# Shaping an antibody against an Imm8 family immunity protein

Our target is an Imm8 family immunity protein from Gammaproteobacteria, possibly just one domain of it: RYITRKVRLKPEVKSYDCIDYDPIDTYKFDDPDDVDFWINFTIGPVDFDGGDNFQVRVATFSNIGRNESPRHCILIDKFSFSQVISKVSEFLSKCEGRDWEEVSIKLSEFMCWEFQDYKPYREE

Our starting binder is an antibody Fv, made of a VH and a VL chain: VH: EVQLQESGPGLVKPSQSLSLTCTVTGYSITSGYPWNWLRQLPGNKLEWMGYIMYQGPPNYNPSLKRRISITRDTSKNQFFLQLNSVTTEDTATYYCARLTGPLYAYFDYWGQGTSVTVSS VL: DIQMTQTTSSLSASLGDRVTISCRASQDIRNYLNWYQQKPDGTVKLLIYYTDNLQSGVPSRFSGSGSGTDYSLTISNLDQDDIATYFCQQSLSYPWTFGGGTKLEIK

Co-folded model of the target and the binder:
Amino acid sequence: RYITRKVRLKPEVKSYDCIDYDPIDTYKFDDPDDVDFWINFTIGPVDFDGGDNFQVRVATFSNIGRNESPRHCILIDKFSFSQVISKVSEFLSKCEGRDWEEVSIKLSEFMCWEFQDYKPYREE
Amino acid sequence: EVQLQESGPGLVKPSQSLSLTCTVTGYSITSGYPWNWLRQLPGNKLEWMGYIMYQGPPNYNPSLKRRISITRDTSKNQFFLQLNSVTTEDTATYYCARLTGPLYAYFDYWGQGTSVTVSS
Amino acid sequence: DIQMTQTTSSLSASLGDRVTISCRASQDIRNYLNWYQQKPDGTVKLLIYYTDNLQSGVPSRFSGSGSGTDYSLTISNLDQDDIATYFCQQSLSYPWTFGGGTKLEIK
């Protein structure tokens, strides 16, 4: 008798971009201690070429009150793209699931998913 | 049924801003679908311009990112295109559309299109 | 940017014919290819997504195929209502790009 195992779907970053600072990975900030902006990440399953867009805010404590915990925001002392990538990778490691819907819902706790808060059409 | 309808001036002078409205009926734009602007330039050149999500900044075609702004008014169930510093090369039919298909990405509903001419 | 090419800009066929419209990408797009129909009045609707998935409400006489850089839309049993311009579009990477269209006419 054969017992099948379910393979859990793992998310990975496919690409990234930033409207405000292009290219974001090599951009030289005048004041990396004082930033507040959004980065787009294209994230999809491992072994799948495409993905969906997820956006995350990156802000320093100079821009966010000490008692605030804004949704979909990475809070850092000093901007470093490698730190942001590290944090995003940490998020992804917590977001495995059975299918892309489950993975995407988990990712949406940390980043703004492009299909977030979908509501089915209702006939009135 | 979901319907999208573009509206705005059909004639804009060079160096001014082009402003269009997409009115959505039968579906809330506060849902998790991206709401897009596209245009068809002369010679059947369809171009994706950008979209706006639930939260965060819009996503723009890099070719337009210094001139384009996409915003929304959820109380009116509308989203908007502003294209600054237009030239005659911005003469096109403009469409709004909804993106769907997680992982696959395709436009399942389109507006009727509105013609905009940039001329002095 | 990925460039999409439809080398045939205009195609004439008779009612009842089977026609094939071709689309080529400048690089492998791994089946991330959609097809749209634009009627003469300018209205646009989705026909096929991800190479060969028929959108709900689209007649089964429409079909898609292809892989890599080469993709096709096939219309069987051509009907008067199929007079339109057909566009392919890649959805692998931003910015999404479209082919130049193939206008289908009845001779």

Numbering runs sequentially along each chain, and binder residues carry a VH or VL label. Every structure and outcome here comes from computation, with no experiment behind it.

The site combines strands and loops, rich in acidic and aromatic side chains. At the outset, VH CDR-H2 lies against target Trp38, Gln55 and Cys112, while CDR-H1 and CDR-H3 gather around target Phe115. VL meets the target loop from Phe48 to Gly50. Each round modifies the best design so far, which we call the reference, and is compared with it.

## Round 1

We begin with arginine in place of VL Tyr94, in CDR-L3, which is predicted to boost binding. The tyrosine rests against target Asn53 and hydrogen-bonds to it. Arginine instead forms a salt bridge with target Asp17 and a hydrogen bond with Asn40. A long, positive side chain plausibly suits this acidic neighborhood, even though some CDR-H2 packing is lost. This becomes the reference.

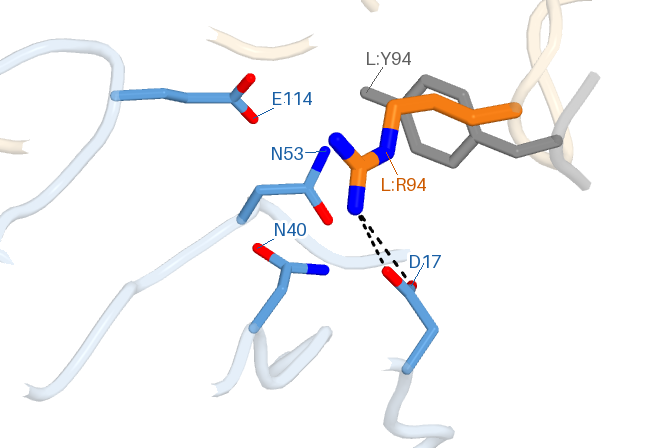
Arginine in place of VL Tyr94, with the old side chain gray, the new one orange, and target Asp17, Asn40, Asn53 and Glu114 blue. Each close-up shows one of several predicted models, with close polar atoms joined by dashes; a bond that most other predictions lack is treated as absent in the text.

## Round 2

Phenylalanine in place of VH Tyr60, in CDR-H2, leaves predicted binding essentially unchanged. Either ring only grazes target Ile19, so the hydroxyl seems dispensable. The salt bridge from VL Arg94 to target Asp17 disappears without evident cost. The reference stands.

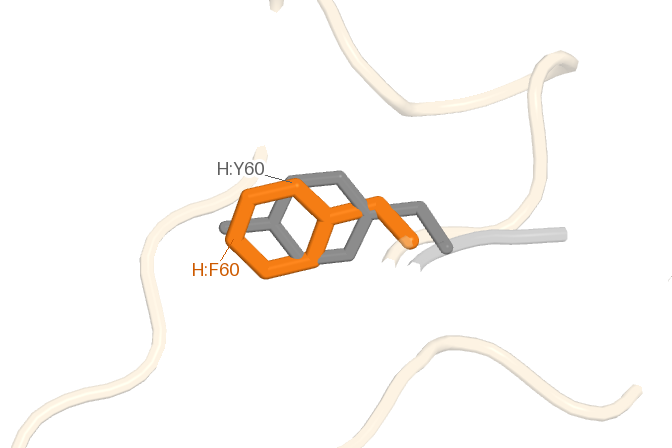
Phenylalanine in place of VH Tyr60, with no target residue near enough to draw.

## Round 3

Now take alanine in place of VH Gly32, with aspartate in place of both VH Gly56 and VL Ser56. The combination is computed to be strongly unfavorable, and the complex cannot be reliably modelled. In the reference, VH Gly32 makes a backbone-to-backbone hydrogen bond with target Gln116, while the other two positions lie at the fringe of the interface. Losing glycine's flexibility could hurt, as could adding negative charge near an acidic target, but we cannot separate these causes.

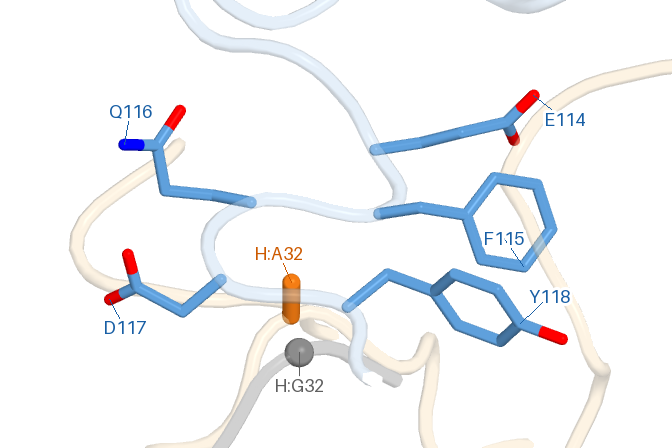
Alanine in place of VH Gly32, overlaid on the earlier pose beside target Glu114 through Tyr118.

## Round 4

Isoleucine in place of VH Pro57, together with tyrosine in place of VL Trp96, is computed to be favorable. Isoleucine keeps proline's packing against target Trp38 and Gln55, though not its backbone hydrogen bond. VL Trp96 only brushes target Glu114, and its replacement makes no lasting contact.

Nearby, VH Met53 and Tyr54 settle against target Cys112, and VH Gln55 gains a hydrogen bond to target Gln55. CDR-H2 may simply sit better, though neither substitution can take the credit alone. Both enter the reference.

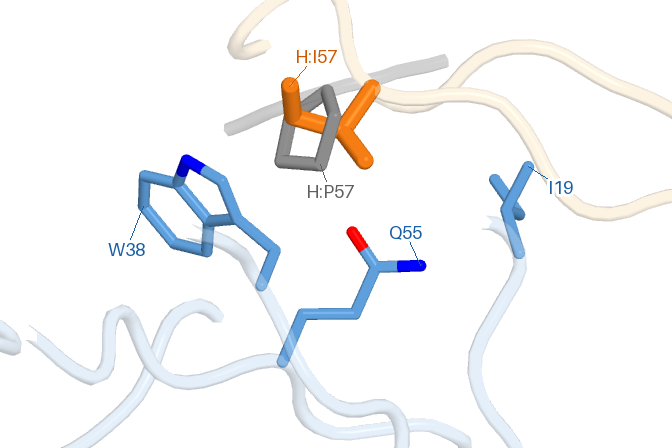
Isoleucine in place of VH Pro57, with target Ile19, Trp38 and Gln55.

## Round 5

With serine in place of VH Tyr54, binding is predicted to diminish. The tyrosine lies across target Cys112 and Gln116, whereas serine hardly reaches Gln116. The hydrogen bond between VH Gln55 and target Gln55 also goes, along with some packing at target Phe115 and Phe48. The large ring appears to steady its neighbors, and we keep it.

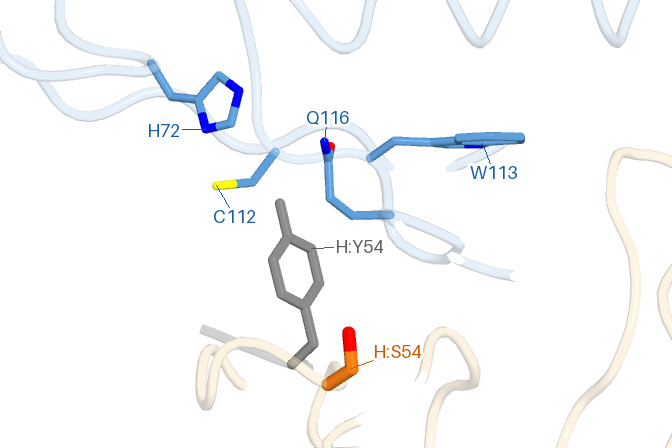
Serine in place of VH Tyr54, with target His72, Cys112, Trp113 and Gln116.

## Round 6

Serine in place of VH Gly101, in CDR-H3, is computed to be neutral. Both residues just skim target Phe115 and Tyr118. There seems to be room for a small side chain but little for it to do, so glycine stays.

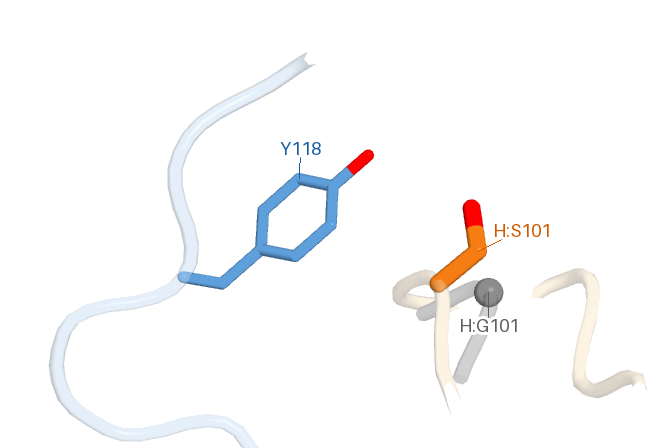
Serine in place of VH Gly101, near target Tyr118.

## Round 7

Here we put arginine in place of VH Tyr51, leucine in place of VH Tyr54 and isoleucine in place of VH Leu99. Together they are predicted to diminish binding sharply. Arginine keeps the hydrogen bond to target Asn53 and turns the one with Glu114 into a salt bridge. But leucine holds target Gln116 without Cys112, and isoleucine pulls back from Phe115. The lost packing may outweigh the new charge pair. The reference is unchanged.

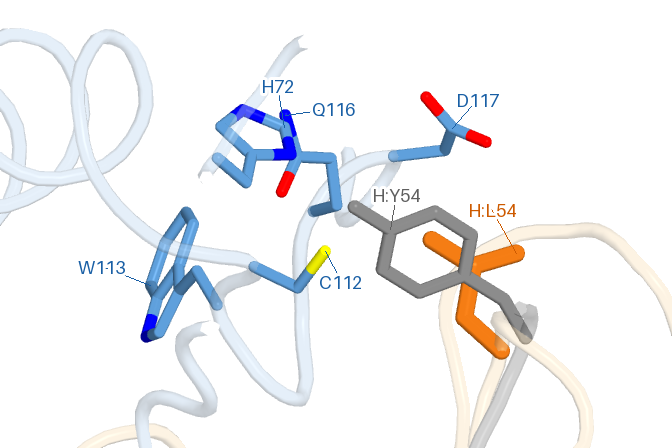
Leucine in place of VH Tyr54, with target His72, Cys112, Trp113, Gln116 and Asp117.

## Round 8

Histidine in place of VH Tyr54 is computed to be unfavorable. It still leans on target Gln116 but gives up Cys112, and VH Gln55 again loses its hydrogen bond to target Gln55. Being aromatic is apparently not enough: tyrosine's greater reach probably matters, and it stays.

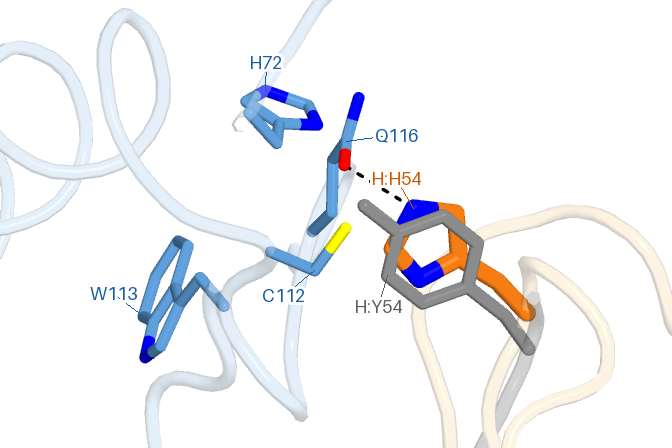
Histidine in place of VH Tyr54, with target His72, Cys112, Trp113 and Gln116.

## Round 9

Next come serine in place of VH Tyr60, leucine in place of VH Thr100 and threonine in place of VH Leu103, a set predicted to boost binding. Serine gives up contact with target Ile19, and position 100 stays marginal, near Phe115. Threonine abandons VH Leu103's packing against target Pro45, Phe48, Gly51 and Trp100, as well as its backbone hydrogen bond to Asp52.

Those losses hardly explain a gain. Elsewhere, however, VH Tyr33 meets target Phe115, VH Tyr51 closes on Glu114, and VL Arg30 meets Phe48, suggesting that the antibody reseats itself. All three substitutions join the reference.

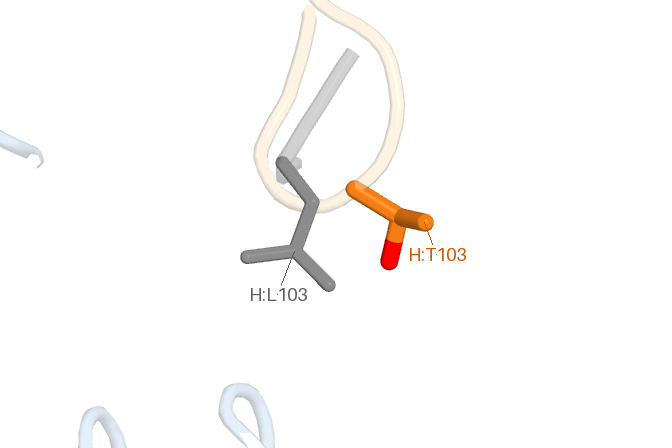
Threonine in place of VH Leu103, with the old binder overlaid on the new pose and no target residue near enough to draw.

## Round 10

Pairing alanine in place of VH Gly32 with leucine in place of VL Arg94 is computed to be highly unfavorable, and no dependable pose emerges. In the current reference, the arginine forms a salt bridge with target Glu114, which leucine cannot supply. Alanine may also disturb the backbone bond to target Gln116. Either could be responsible, and we keep neither.

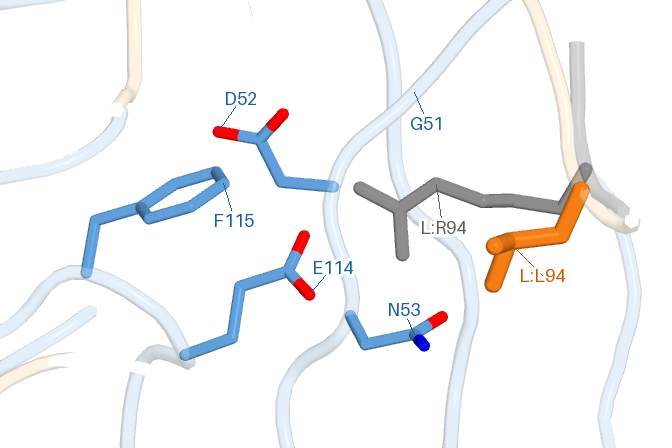
Leucine in place of VL Arg94, overlaid on the earlier pose with target Gly51, Asp52, Asn53, Glu114 and Phe115.

## Round 11

Lysine in place of VH Gly101 is predicted to diminish binding. Where glycine scarcely meets target Phe115, lysine lies against it and forms a salt bridge with Asp52. Yet VH Gly32 loses its backbone bond to target Gln116, and CDR-H2 loses packing at Cys112 and Trp38. Since serine was tolerated, the longer side chain may be nudging other loops out of position. Glycine remains.

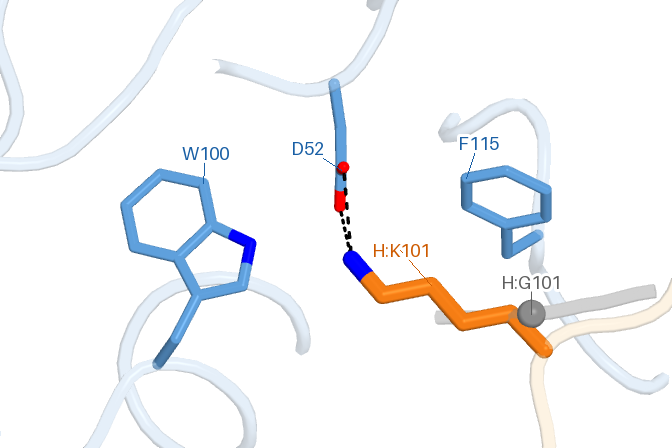
Lysine in place of VH Gly101, with target Asp52, Trp100 and Phe115.

## Round 12

A steep drop in binding is predicted for leucine in place of VH Tyr54 plus tryptophan in place of VH Gly101. The antibody cannot be placed with confidence. Leucine cannot make the hydrogen bond that tyrosine now offers target Gln116, and tryptophan may crowd the space beside Phe115. Both readings fit earlier rounds, and the reference holds.

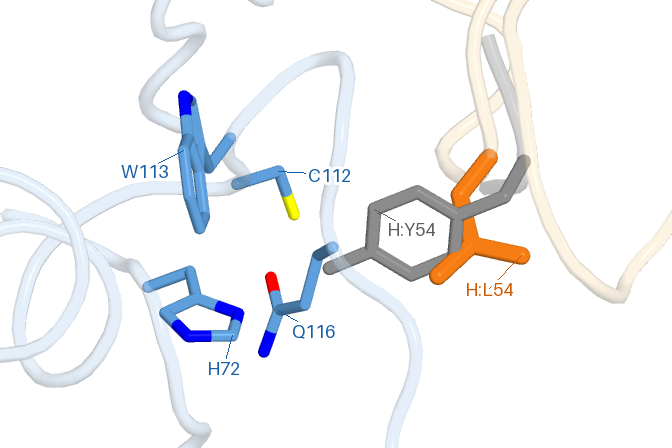
Leucine in place of VH Tyr54, overlaid on the earlier pose with target His72, Cys112, Trp113 and Gln116.

## Round 13

We try tryptophan in place of VH Pro34, with phenylalanine in place of both VH Tyr54 and VH Leu99. This is computed to be very unfavorable, leaving the pose uncertain. In the reference, the proline nestles against target Glu114 and Phe115, and the leucine against Phe115, so larger rings may not fit. Position 54 also loses its hydroxyl, but that effect is not isolated. We move on without them.

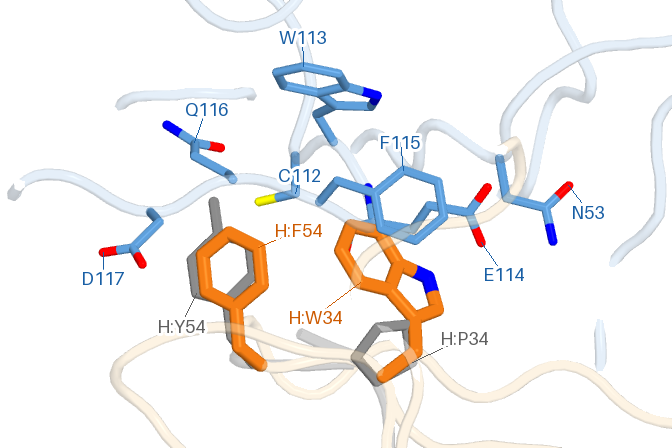
Phenylalanine in place of VH Tyr54 and tryptophan in place of VH Pro34, overlaid on the earlier pose with target Asn53 and Cys112 through Asp117.

## Round 14

Predicted binding diminishes with phenylalanine in place of VH Arg98, at the base of CDR-H3. Neither residue keeps contact with the target. VH Asn59 loses its hydrogen bond to target Asp17, but other contacts appear, so the interface gives no clear explanation. The arginine may support the loop's shape, and we retain it.

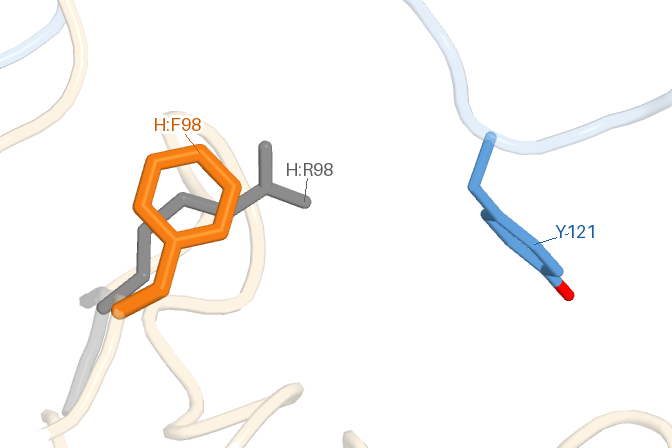
Phenylalanine in place of VH Arg98, with target Tyr121.

## Round 15

Consider lysine in place of VH Tyr51, with methionine in place of both VH Ala105 and VL Arg94. These are predicted to diminish binding greatly, and they yield no trustworthy complex. In the reference, the tyrosine hydrogen-bonds to target Asn53 and Glu114, the arginine pairs with Glu114, and the alanine sits at the edge of Phe115. Replacing both partners of that glutamate is a plausible cause, though added bulk could contribute. The reference stands.

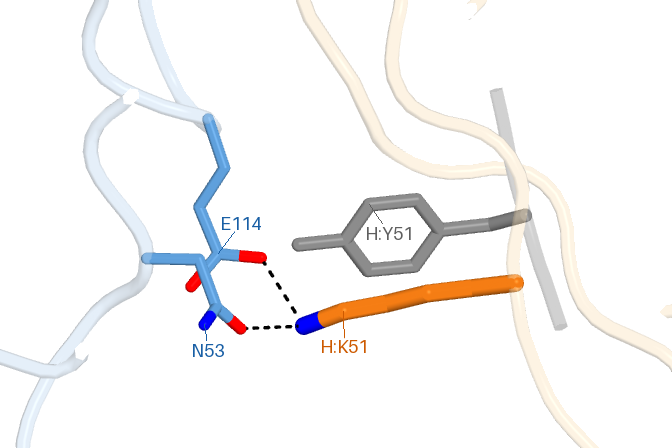
Lysine in place of VH Tyr51, with target Asn53 and Glu114.

## Round 16

Serine in place of VH Gly32, threonine in place of VH Tyr54 and asparagine in place of VH Pro58 are together computed to be strongly unfavorable. Serine still bonds to the backbone of target Gln116, but the backbone-to-backbone pairing is gone. Threonine loses target Cys112 and only grazes Gln116. Asparagine keeps the backbone bond to target Gln55 but leaves Ile19. The loss of tyrosine echoes earlier rounds, though it may not account for everything. None is carried forward.

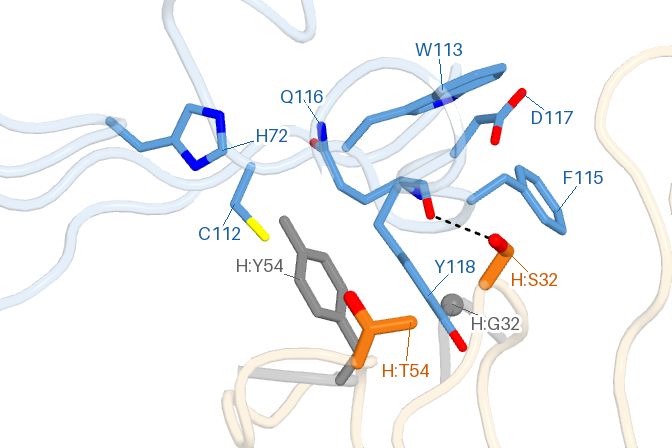
Serine in place of VH Gly32 and threonine in place of VH Tyr54, with target residues including Cys112, Phe115, Gln116 and Tyr118.

## What this target wants

The best design overall comes from round 9: VH: EVQLQESGPGLVKPSQSLSLTCTVTGYSITSGYPWNWLRQLPGNKLEWMGYIMYQGIPNSNPSLKRRISITRDTSKNQFFLQLNSVTTEDTATYYCARLLGPTYAYFDYWGQGTSVTVSS VL: DIQMTQTTSSLSASLGDRVTISCRASQDIRNYLNWYQQKPDGTVKLLIYYTDNLQSGVPSRFSGSGSGTDYSLTISNLDQDDIATYFCQQSLSRPYTFGGGTKLEIK

It carries VH Ile57, Ser60, Leu100 and Thr103, with VL Arg94 and Tyr96. Its interface is modelled confidently, and it is predicted to bind far better than the starting antibody.

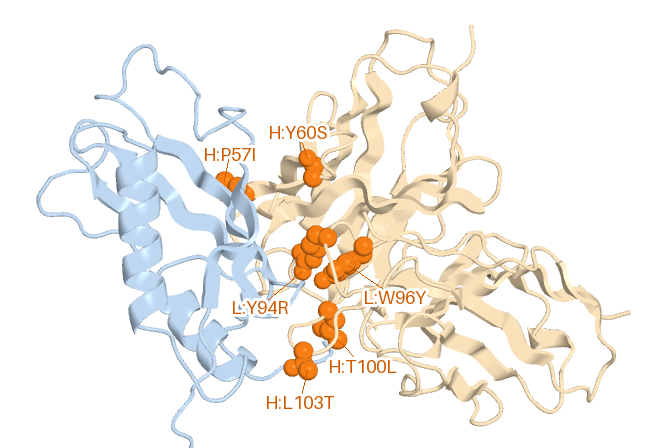
The final complex, with the target pale blue, the binder pale orange, and side chains that differ from the start as orange spheres.

The predictions favor a close fit along target Cys112 to Gln116. That means tyrosine at VH 54 spanning Cys112 and Gln116, methionine at VH 53 beside it, and modest nonpolar side chains at VH 34, 99 and 102 around Phe115. Target Glu114 is served by a hydrogen-bonding tyrosine at VH 51 and a positive arginine at VL 94. Glycine at VH 32 pairs with the target backbone, although it is never tested alone.

Around this core, the favored design sets VH Gln55 and Ile57 against target Trp38, and VL Arg30, Tyr32 and Leu92 against Phe48. VH Lys65 and Arg66 offer positive charge to target Asp22, while VH 60 and 103 need no direct contact.

The predictions argue against shrinking VH Tyr54, putting a long side chain at VH 101, or trading VH Arg98 for an aromatic ring. Above all, they favor a new salt bridge only when the surrounding fit largely survives.